# Designing an antibody against an AsnC family transcriptional regulator

How does an antibody grip a surface crowded with opposite charges? On this AsnC family transcriptional regulator from Lentisphaerota, the site combines helices bearing lysine, glutamate and arginine with a strand whose backbone offers hydrogen bonds. Burying such polar groups costs them their water, so the binder must supply replacement partners.

All structures and outcomes here are computed from models of the interface, not measured. Each mutant is made from the best design so far, called the parent. Numbering is sequential along each chain.

Target: MTTAIVLINVQRPKLKSVCEKVAEIQGISEVYTVAGEYDLVAMLKINDVTQMSKILTDRMSVIDGITHTRTLLALDVTAKKWTA

Starting antibody variable domains: VH: QVQLVQSGAEVKKPGASVKVSCKASGYSFDILAIHWVRQAPGQGLEWMGTIFVSDGDTNYAQKFQGRVSMTRDTSTSTVYMELSSLRYEDTAVYYCARIHRAKIHYPDGGTDDGSYYWGQGTLVTVSS VL: QSVLTQPASVSGSPGQSITISCTGTSSDIGDYGYVSWYQQHPGKAPKLMIYEDSERPSGVSSRFSGSKSGNTASLTISGLQAEDEADYYCFSYDDVDDAVFGGGTKLTVL

Modelled complex:
């Protein structure tokens, strides 16, 4: 399992409904509201690139209110574990 | 802690409708996707559909298209499932559930930890 | 529409390991699906044992493990105990619109 980081922009004030629907996508572990160039960040757990592509095209891109996504595939991680 | 509390058992005649309520209690934010699942006596679990509480959008299992209606009242944190044109085979325990999903960080500073919850179930009996 | 196939029953002796299978399609289970497993004791609501193929919720014993190979998901229970006697359901989203439960497997501990 690895992580894809999905950066999401939404149109109009659909932030709440997009958050709720993205969180229902199986494989998404967290959804963050962020400030800056994007509106949301979602962490997607994947087994391979084919799974990532299917989830993005079939589950995420059909959500009403999403205007743009950009996906970053994590190649490696250096981390300090944070509780809750 | 968050609980899903359902309305009481119902007895209905064939051809009638039933409306089951499911109230979220404890602290919560308004954003809850609620699934409805039923279980006929001695049978397995059957997914009926989902309602997204934030905008009222719904997603129904094909088997129930045209007979099921899911609605919500955000002011009371309550969702409803209505099943019409009842048949004897609709006799079942009906559950509302929040299935495990992603942790959400909401714009108002609250969080949803992704924990799952099942209501206690509502027995609907269809008999003449 | 989609069907997840489980054996109707499995059995094992205390202390042994057993495996419950759940077979579907590539979109339900295979490379495109994520599988959950639920335990249900008589008269009770289902309890989530495994989500996202192999993850355990807090409070679920490490005796329960999930795995997936091809279009078949498996729930393995090691160190079998009497209280493990229950019905077990796999669950998955098929494509965009539908979720589905398997038919259920009755586990008997002999």
């Amino acid at each position: 399992m690895t992580t894809a980081i999905v950066l999401i922009n939404v149109q109009r004030p659909k932030l709440k409904s997009v958050c709720e629907k993205v969180a229902e996508i199986q494989g998404i572990s967290e959804v963050y509201t962020v400030a800056g160039e994007y509106d949301l960040v979602a962490m997607l757990k994947i087994n391979d690139v084919t799974q990532m592509s299917k989830i993005l095209t079939d589950r995420m891109s059909v959500i009403d209110g999403i205007t743009h996504t950009r996906t970053l595939l994590a190649l490696d991680v250096t981390a300090k574990k944070w509780t809750a | 802690q968050v609980q899903l509390v359902q309305s009481g058992a119902e007895v209905k005649k064939p051809g009638a409708s039933v409306k089951v309520s499911c109230k979220a209690s404890g602290y919560s934010f308004d954003i809850l996707a609620i699934h409805w699942v039923r279980q006929a006596p001695g049978q397995g679990l059957e997914w009926m559909g989902t309602i997204f509480v934030s905008d009222g959008d719904t997603n129904y299992a094909q088997k129930f298209q045209g007979r099921v209606s899911m609605t919500r009242d955000t002011s009371t944190s309550t969702v409803y499932m209505e099943l019409s044109s009842l048949r004897y085979e609709d006799t079942a325990v009906y559950y509302c559930a929040r299935i495990h999903r992603a942790k959400i960080h909401y714009p108002d500073g609250g969080t949803d930890d992704g924990s799952y919850y099942w209501g206690q179930g509502t027995l609907v009996t269809v008999s003449s | 529409q989609s069907v997840l196939t489980q054996p109707a029953s499995v059995s094992g002796s205390p202390g042994q390991s057993i495996t419950i299978s759940c077979t579907g399609t590539s979109s339900d289970i295979g490379d495109y699906g994520y599988v959950s497993w639920y335990q249900q004791h008589p008269g009770k609501a289902p309890k989530l044992m495994i989500y996202e193929d192999s993850e355990r919720p807090s409070g679920v014993s490490s005796r329960f493990s999930g795995s997936k190979s091809g279009n078949t998901a498996s729930l393995t229970i090691s160190g079998l105990q009497a209280e493990d006697e229950a019905d077990y359901y796999c669950f998955s989203y098929d494509d965009v619109d539908d979720a589905v439960f398997g038919g259920g497997t009755k586990l008997t501990v002999l």

(1) Heavy-chain F52R replaces a phenylalanine lying against the target's Glu20, Lys21 and Glu24. The change likely disfavors complex formation, and strongly. No reliable pose emerges, so contacts cannot explain the result, though arginine might be a poor neighbor for Lys21 despite the nearby glutamates.

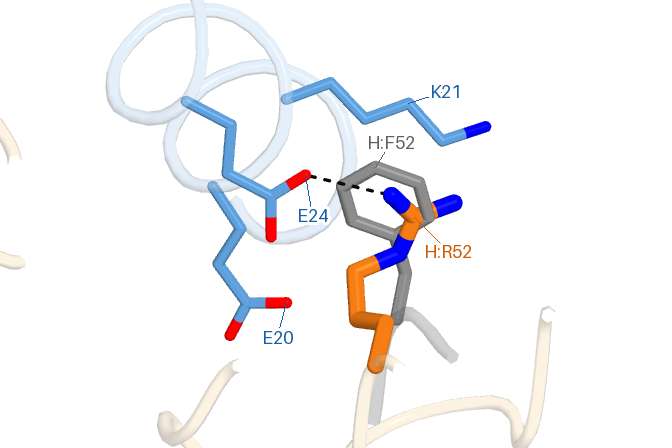
Heavy-chain F52R beside target Glu20, Lys21 and Glu24, with the old side chain gray, the new one orange and target residues blue. Here and below, any dashes link polar atoms that lie close in one sampled model; some don't hold up in repeat predictions, and the text doesn't count them.

(2) Heavy-chain K103Q/H105F comes with light-chain Y34V/D95E. The heavy-chain pair bonds to the target's strand backbone, and His105 also to target Glu30. Light-chain Tyr34 hydrogen-bonds to target Gln51 and the Lys45 backbone, while Asp95 forms a salt bridge with target Lys54. The predicted call: worse. Strand pairing survives, but the Glu30 bond and the salt bridge disappear, and Val34 reaches only target Gln26. Any of these losses could contribute.

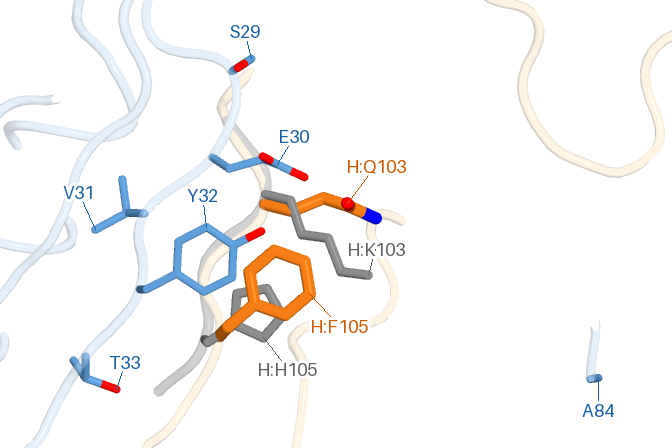
Heavy-chain K103Q/H105F along target Ser29 to Thr33.

(3) Heavy-chain S54V alters a serine that touches target Lys16 and Ser17 and hydrogen-bonds to Glu20. In this mutant, predicted binding is roughly preserved, and the parent stays. Valine keeps the packing but loses the hydrogen bonds. Heavy-chain Arg101 gains a salt bridge with Glu20, which may compensate.

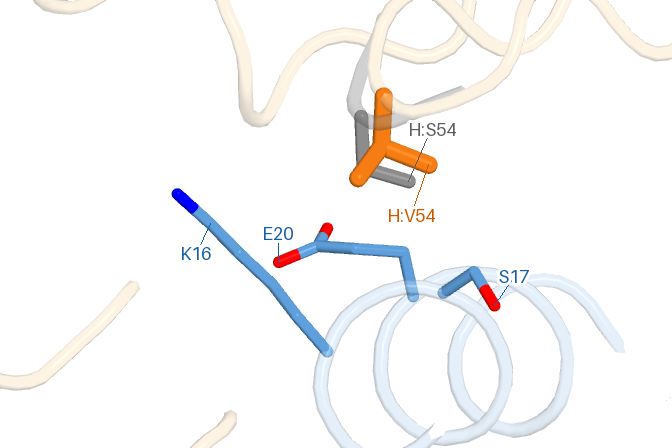
Heavy-chain S54V near target Lys16, Ser17 and Glu20.

(4) Heavy-chain V53P/D55S changes a valine whose backbone bonds to target Glu20 and an aspartate paired with target Lys21. Set against the parent, this variant is a weaker predicted binder. Both interactions fade to glancing contact. Proline has no amide hydrogen to donate and serine has no charge, so either could be responsible.

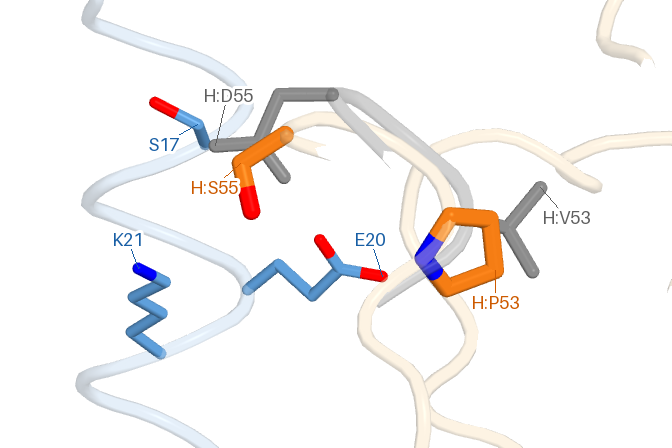
Heavy-chain V53P/D55S near target Ser17, Glu20 and Lys21.

(5) Heavy-chain F52M again replaces the ring resting on target Glu20, Lys21 and Glu24. It likely disfavors complex formation. Methionine reaches the same residues, so hydrophobic contact alone seems insufficient. A flat, rigid ring probably covers their aliphatic stems better than flexible methionine or arginine.

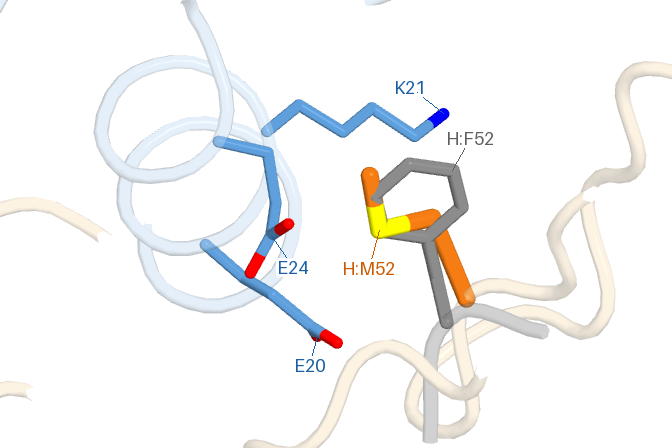
Heavy-chain F52M beside target Glu20, Lys21 and Glu24.

(6) Heavy-chain L32V shortens a leucine that only grazes target Glu20. The computed call: no real difference, so leucine stays. Valine is equally peripheral, suggesting that this side chain contributes little.

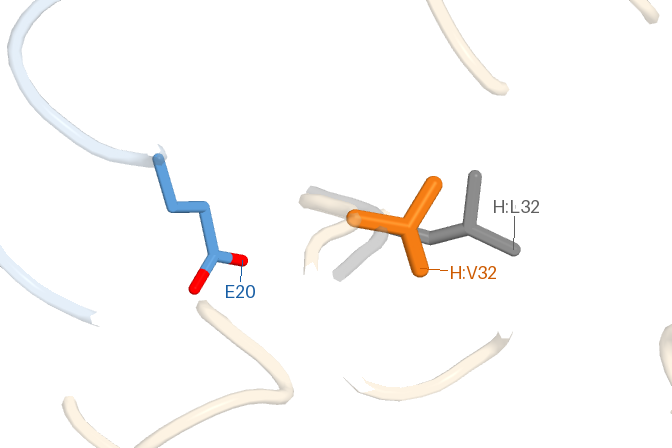
Heavy-chain L32V near target Glu20.

(7) Heavy-chain H35W/H100F replaces His35, which hydrogen-bonds to target Glu24, and His100, which brushes target Gln26. The mutant's modelled binding is diminished. Trp35 loses the bond and Phe100 finds no lasting contact. Depriving Glu24 of a well-placed donor is a plausible cause, although the changes are not separated.

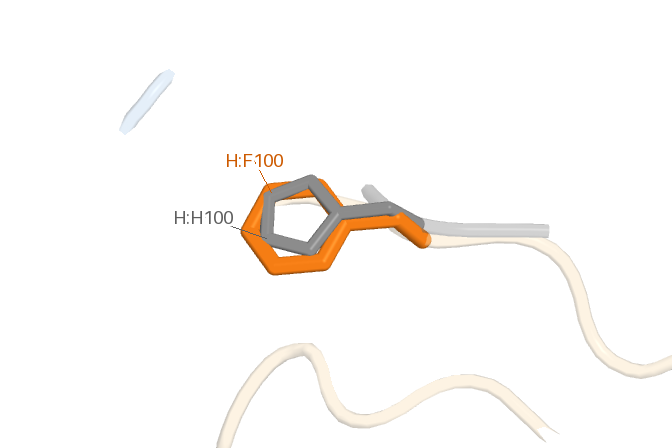
Heavy-chain H100F, with no target residue close enough to draw.

(8) Heavy-chain I31V/F52I/I104L accompanies light-chain Y32F. On the target, Ile31 touches Lys16 and Glu20, Phe52 covers Glu20, Lys21 and Glu24, Ile104 meets Cys19 and Ala23, and the tyrosine meets Thr50 and Lys54. Compared with the parent, this variant is predicted to bind far more weakly. Val31 retreats, Ile52 misses Glu24, Leu104 moves to target Val31, and Phe32 meets Gln51, Lys54 and Ile55. Heavy-chain Val53 and Ser54 also lose their backbone bonds to Glu20. Losing the ring at 52 is a reasonable suspect, given mutants 1 and 5.

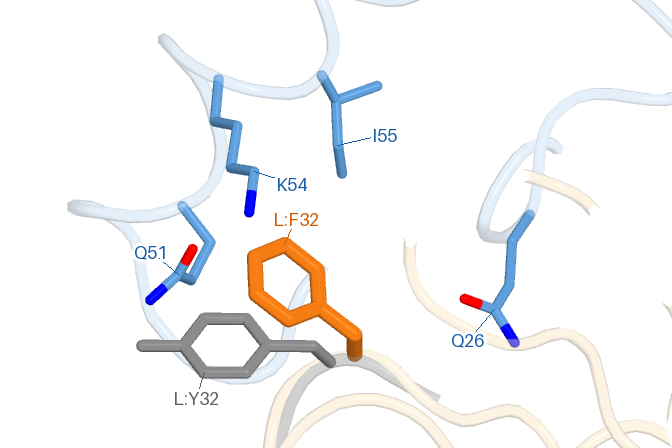
Light-chain Y32F near target Gln26, Gln51, Lys54 and Ile55, with the old binder overlaid on the new pose.

(9) Heavy-chain A102S/I104L alters an alanine nestled among target Ala23, Ile28, Ser29 and Glu30, and the isoleucine against target Cys19 and Ala23. The pair likely disfavors complex formation. Serine hydrogen-bonds to the target backbone but packs less widely, leucine trades Cys19 for Val31, and heavy-chain His105 releases Glu30. This snug patch may be sensitive to shape.

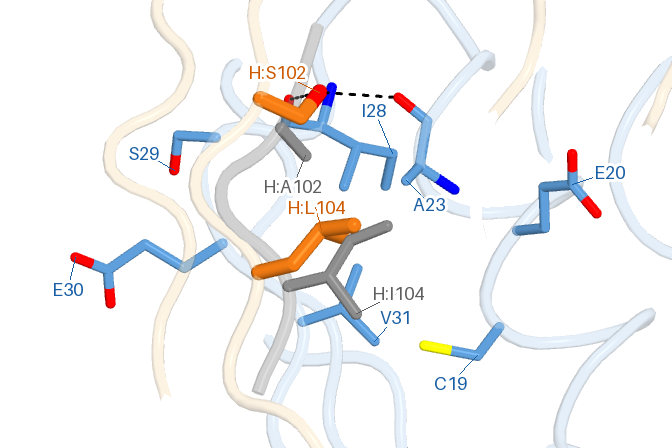
Heavy-chain A102S/I104L among target Cys19, Ala23 and Ile28 to Val31.

(10) Light-chain Y32F, now alone, removes the hydroxyl from the ring touching target Thr50 and Lys54. The predicted call: essentially no difference, and the parent stays. Phenylalanine keeps those contacts and adds Gln51, while light-chain Asp97 pairs with target Arg59. The hydroxyl appears dispensable, pointing to the heavy-chain changes for the decline in mutant 8.

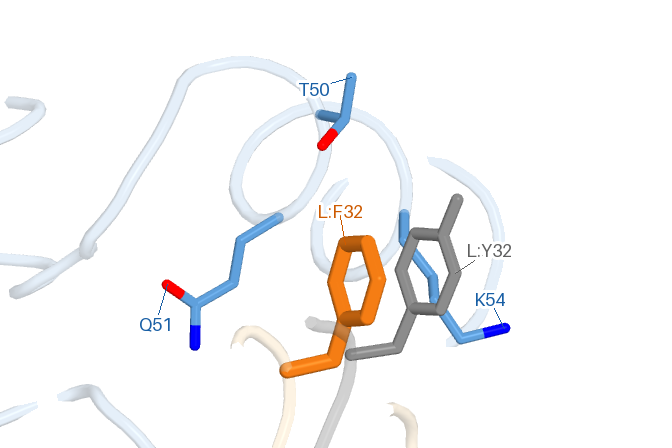
Light-chain Y32F beside target Thr50, Gln51 and Lys54.

(11) Heavy-chain A33L joins light-chain Y34N. Ala33 touches target Glu24 and bonds to Glu20 through its backbone; Tyr34 spans target Gln26, Gly27, Lys45, Gln51 and Ile55. Predicted binding is diminished in this mutant. The pose shifts, Asn34 merely skims target Ile28, and Leu33 still touches Glu24, but hydrogen bonds to both glutamates are lost. Crowding by leucine or the missing tyrosine could explain this.

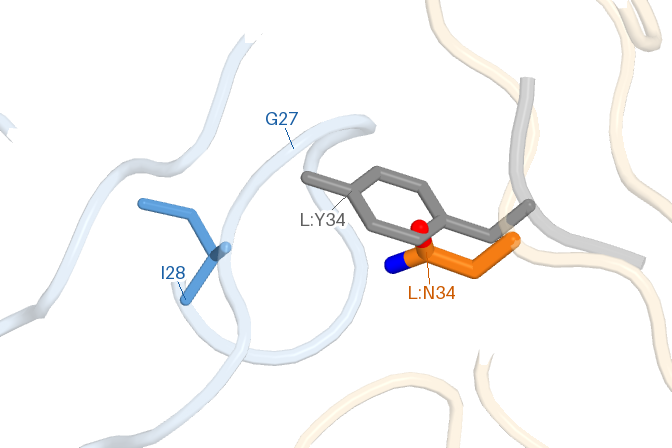
Light-chain Y34N near target Gly27 and Ile28, with the old binder overlaid on the new pose.

(12) Heavy-chain S115D comes with light-chain D31A. Ser115 has no persistent target contact, and Asp31 bonds to target Gln51 through its backbone. Set against the parent, the variant is a stronger predicted binder and becomes the new parent. Asp115 stays out of contact and Ala31 only brushes target Lys54, but light-chain Tyr32 and Asp97 now engage target Arg59, the latter by a salt bridge. A resettled light chain may help, though that bridge also appears in mutant 10 without benefit.

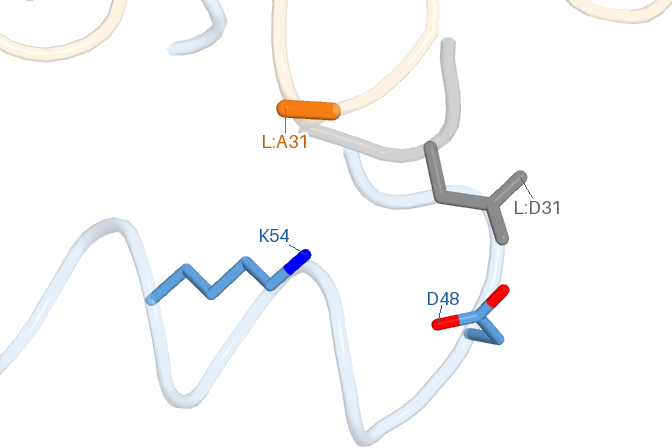
Light-chain D31A near target Asp48 and Lys54.

(13) Heavy-chain P107A replaces a proline resting against target Thr33. It likely favors complex formation and is carried forward. Alanine hardly reaches Thr33, so contacts do not explain the gain. Perhaps removing proline's constraint lets the loop settle more comfortably along the strand.

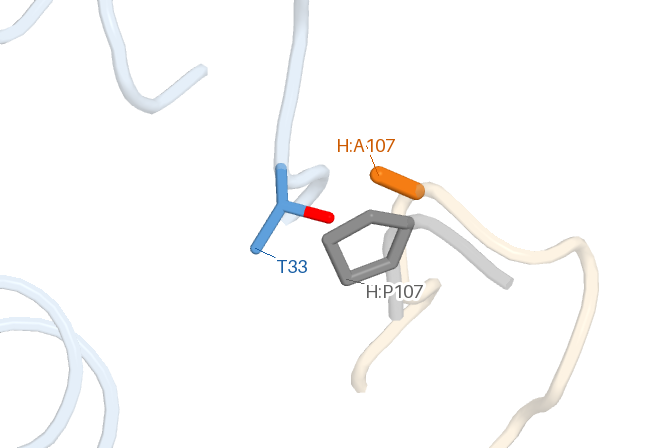
Heavy-chain P107A near target Thr33.

(14) Heavy-chain V53K changes the valine whose backbone bonds to target Glu20. The computed call: worse. That bond persists, but heavy-chain Leu32 loses its backbone bond to Glu20, and heavy-chain Asp30 its packing against target Lys16. Lysine gains no salt bridge and may instead disturb the neighboring loop.

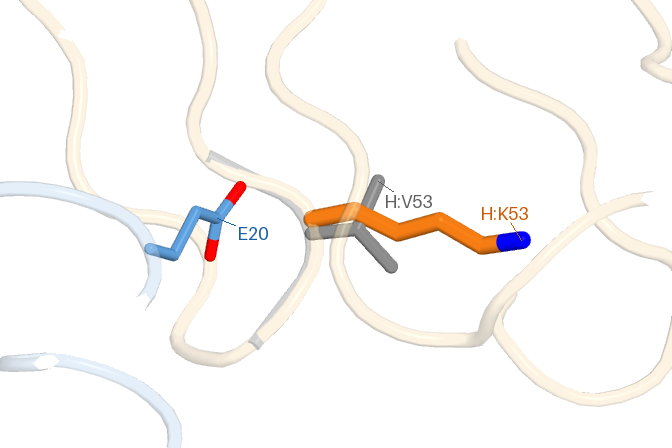
Heavy-chain V53K near target Glu20.

(15) Heavy-chain Y116D accompanies light-chain A31G/Y32F/G33E. Tyr116 makes no lasting target contact, and Ala31 and Gly33 only skim target Gln51. Light-chain Tyr32 now bonds to target Gln51 and Asp58 and lies against Lys54 and Arg59. The mutant's predicted binding is enhanced, and all its changes are kept. Asp116, Gly31 and Phe32 hold no stable contacts, whereas Glu33 forms a salt bridge with Arg59. That charge pairing is a plausible source of the gain, but no mutant isolates it.

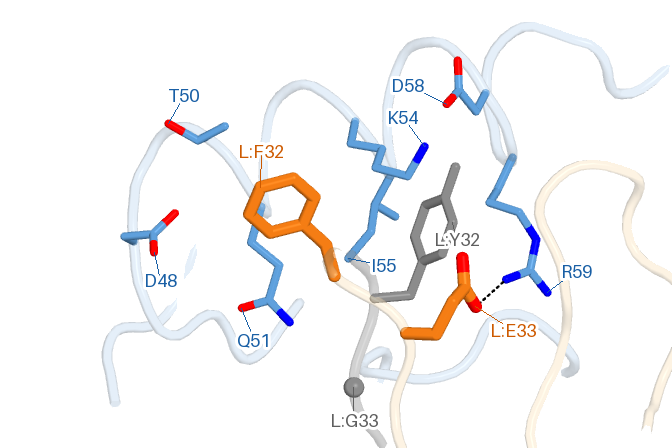
Light-chain Y32F/G33E near target Gln51, Lys54, Asp58 and Arg59.

Mutant 15 is the best design overall, predicted to be far better than the start and modelled with a confident interface. It carries heavy-chain P107A/S115D/Y116D and light-chain D31G/Y32F/G33E.

Final design: VH: QVQLVQSGAEVKKPGASVKVSCKASGYSFDILAIHWVRQAPGQGLEWMGTIFVSDGDTNYAQKFQGRVSMTRDTSTSTVYMELSSLRYEDTAVYYCARIHRAKIHYADGGTDDGDDYWGQGTLVTVSS VL: QSVLTQPASVSGSPGQSITISCTGTSSDIGGFEYVSWYQQHPGKAPKLMIYEDSERPSGVSSRFSGSKSGNTASLTISGLQAEDEADYYCFSYDDVDDAVFGGGTKLTVL

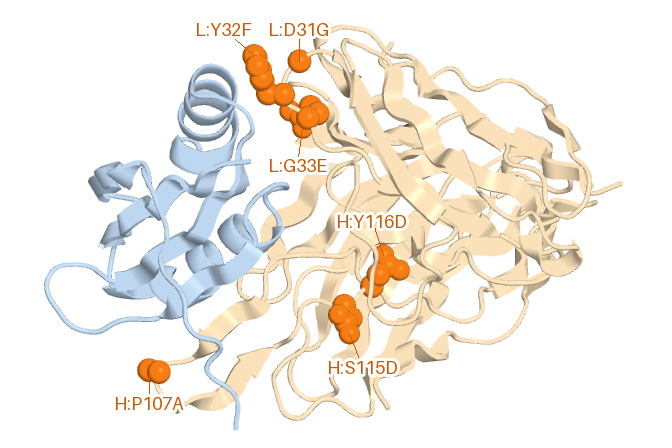
The final complex, with the target pale blue, the binder pale orange and side chains that differ from the start as orange spheres.

For this target, the predictions favor an aromatic ring at heavy-chain 52 over target Glu20, Lys21 and Glu24, with backbone donors at heavy-chain 33 and 53 for Glu20 and His35 for Glu24. They favor keeping small Ala102 and branched Ile104 in the heavy-chain loop that pairs with the target's strand, His105 beside target Glu30, and alanine over proline at 107. Light-chain Tyr34 supplies both broad packing and hydrogen bonds. Acidic side chains meet the target's positive charges: heavy-chain Asp30 for Lys16, Asp55 and Asp57 for Lys21, and light-chain Glu52 for Lys45, Asp95 for Lys54, and Glu33 and Asp97 for Arg59.

Heavy-chain 32 and 54 and light-chain 32 tolerate the substitutions tried. The predictions argue against replacing heavy-chain Phe52 or putting lysine at heavy-chain 53. Less directly, since the evidence comes from combined changes, they discourage proline at heavy-chain 53, enlarging heavy-chain 33, 35 or 102, and shrinking light-chain Tyr34.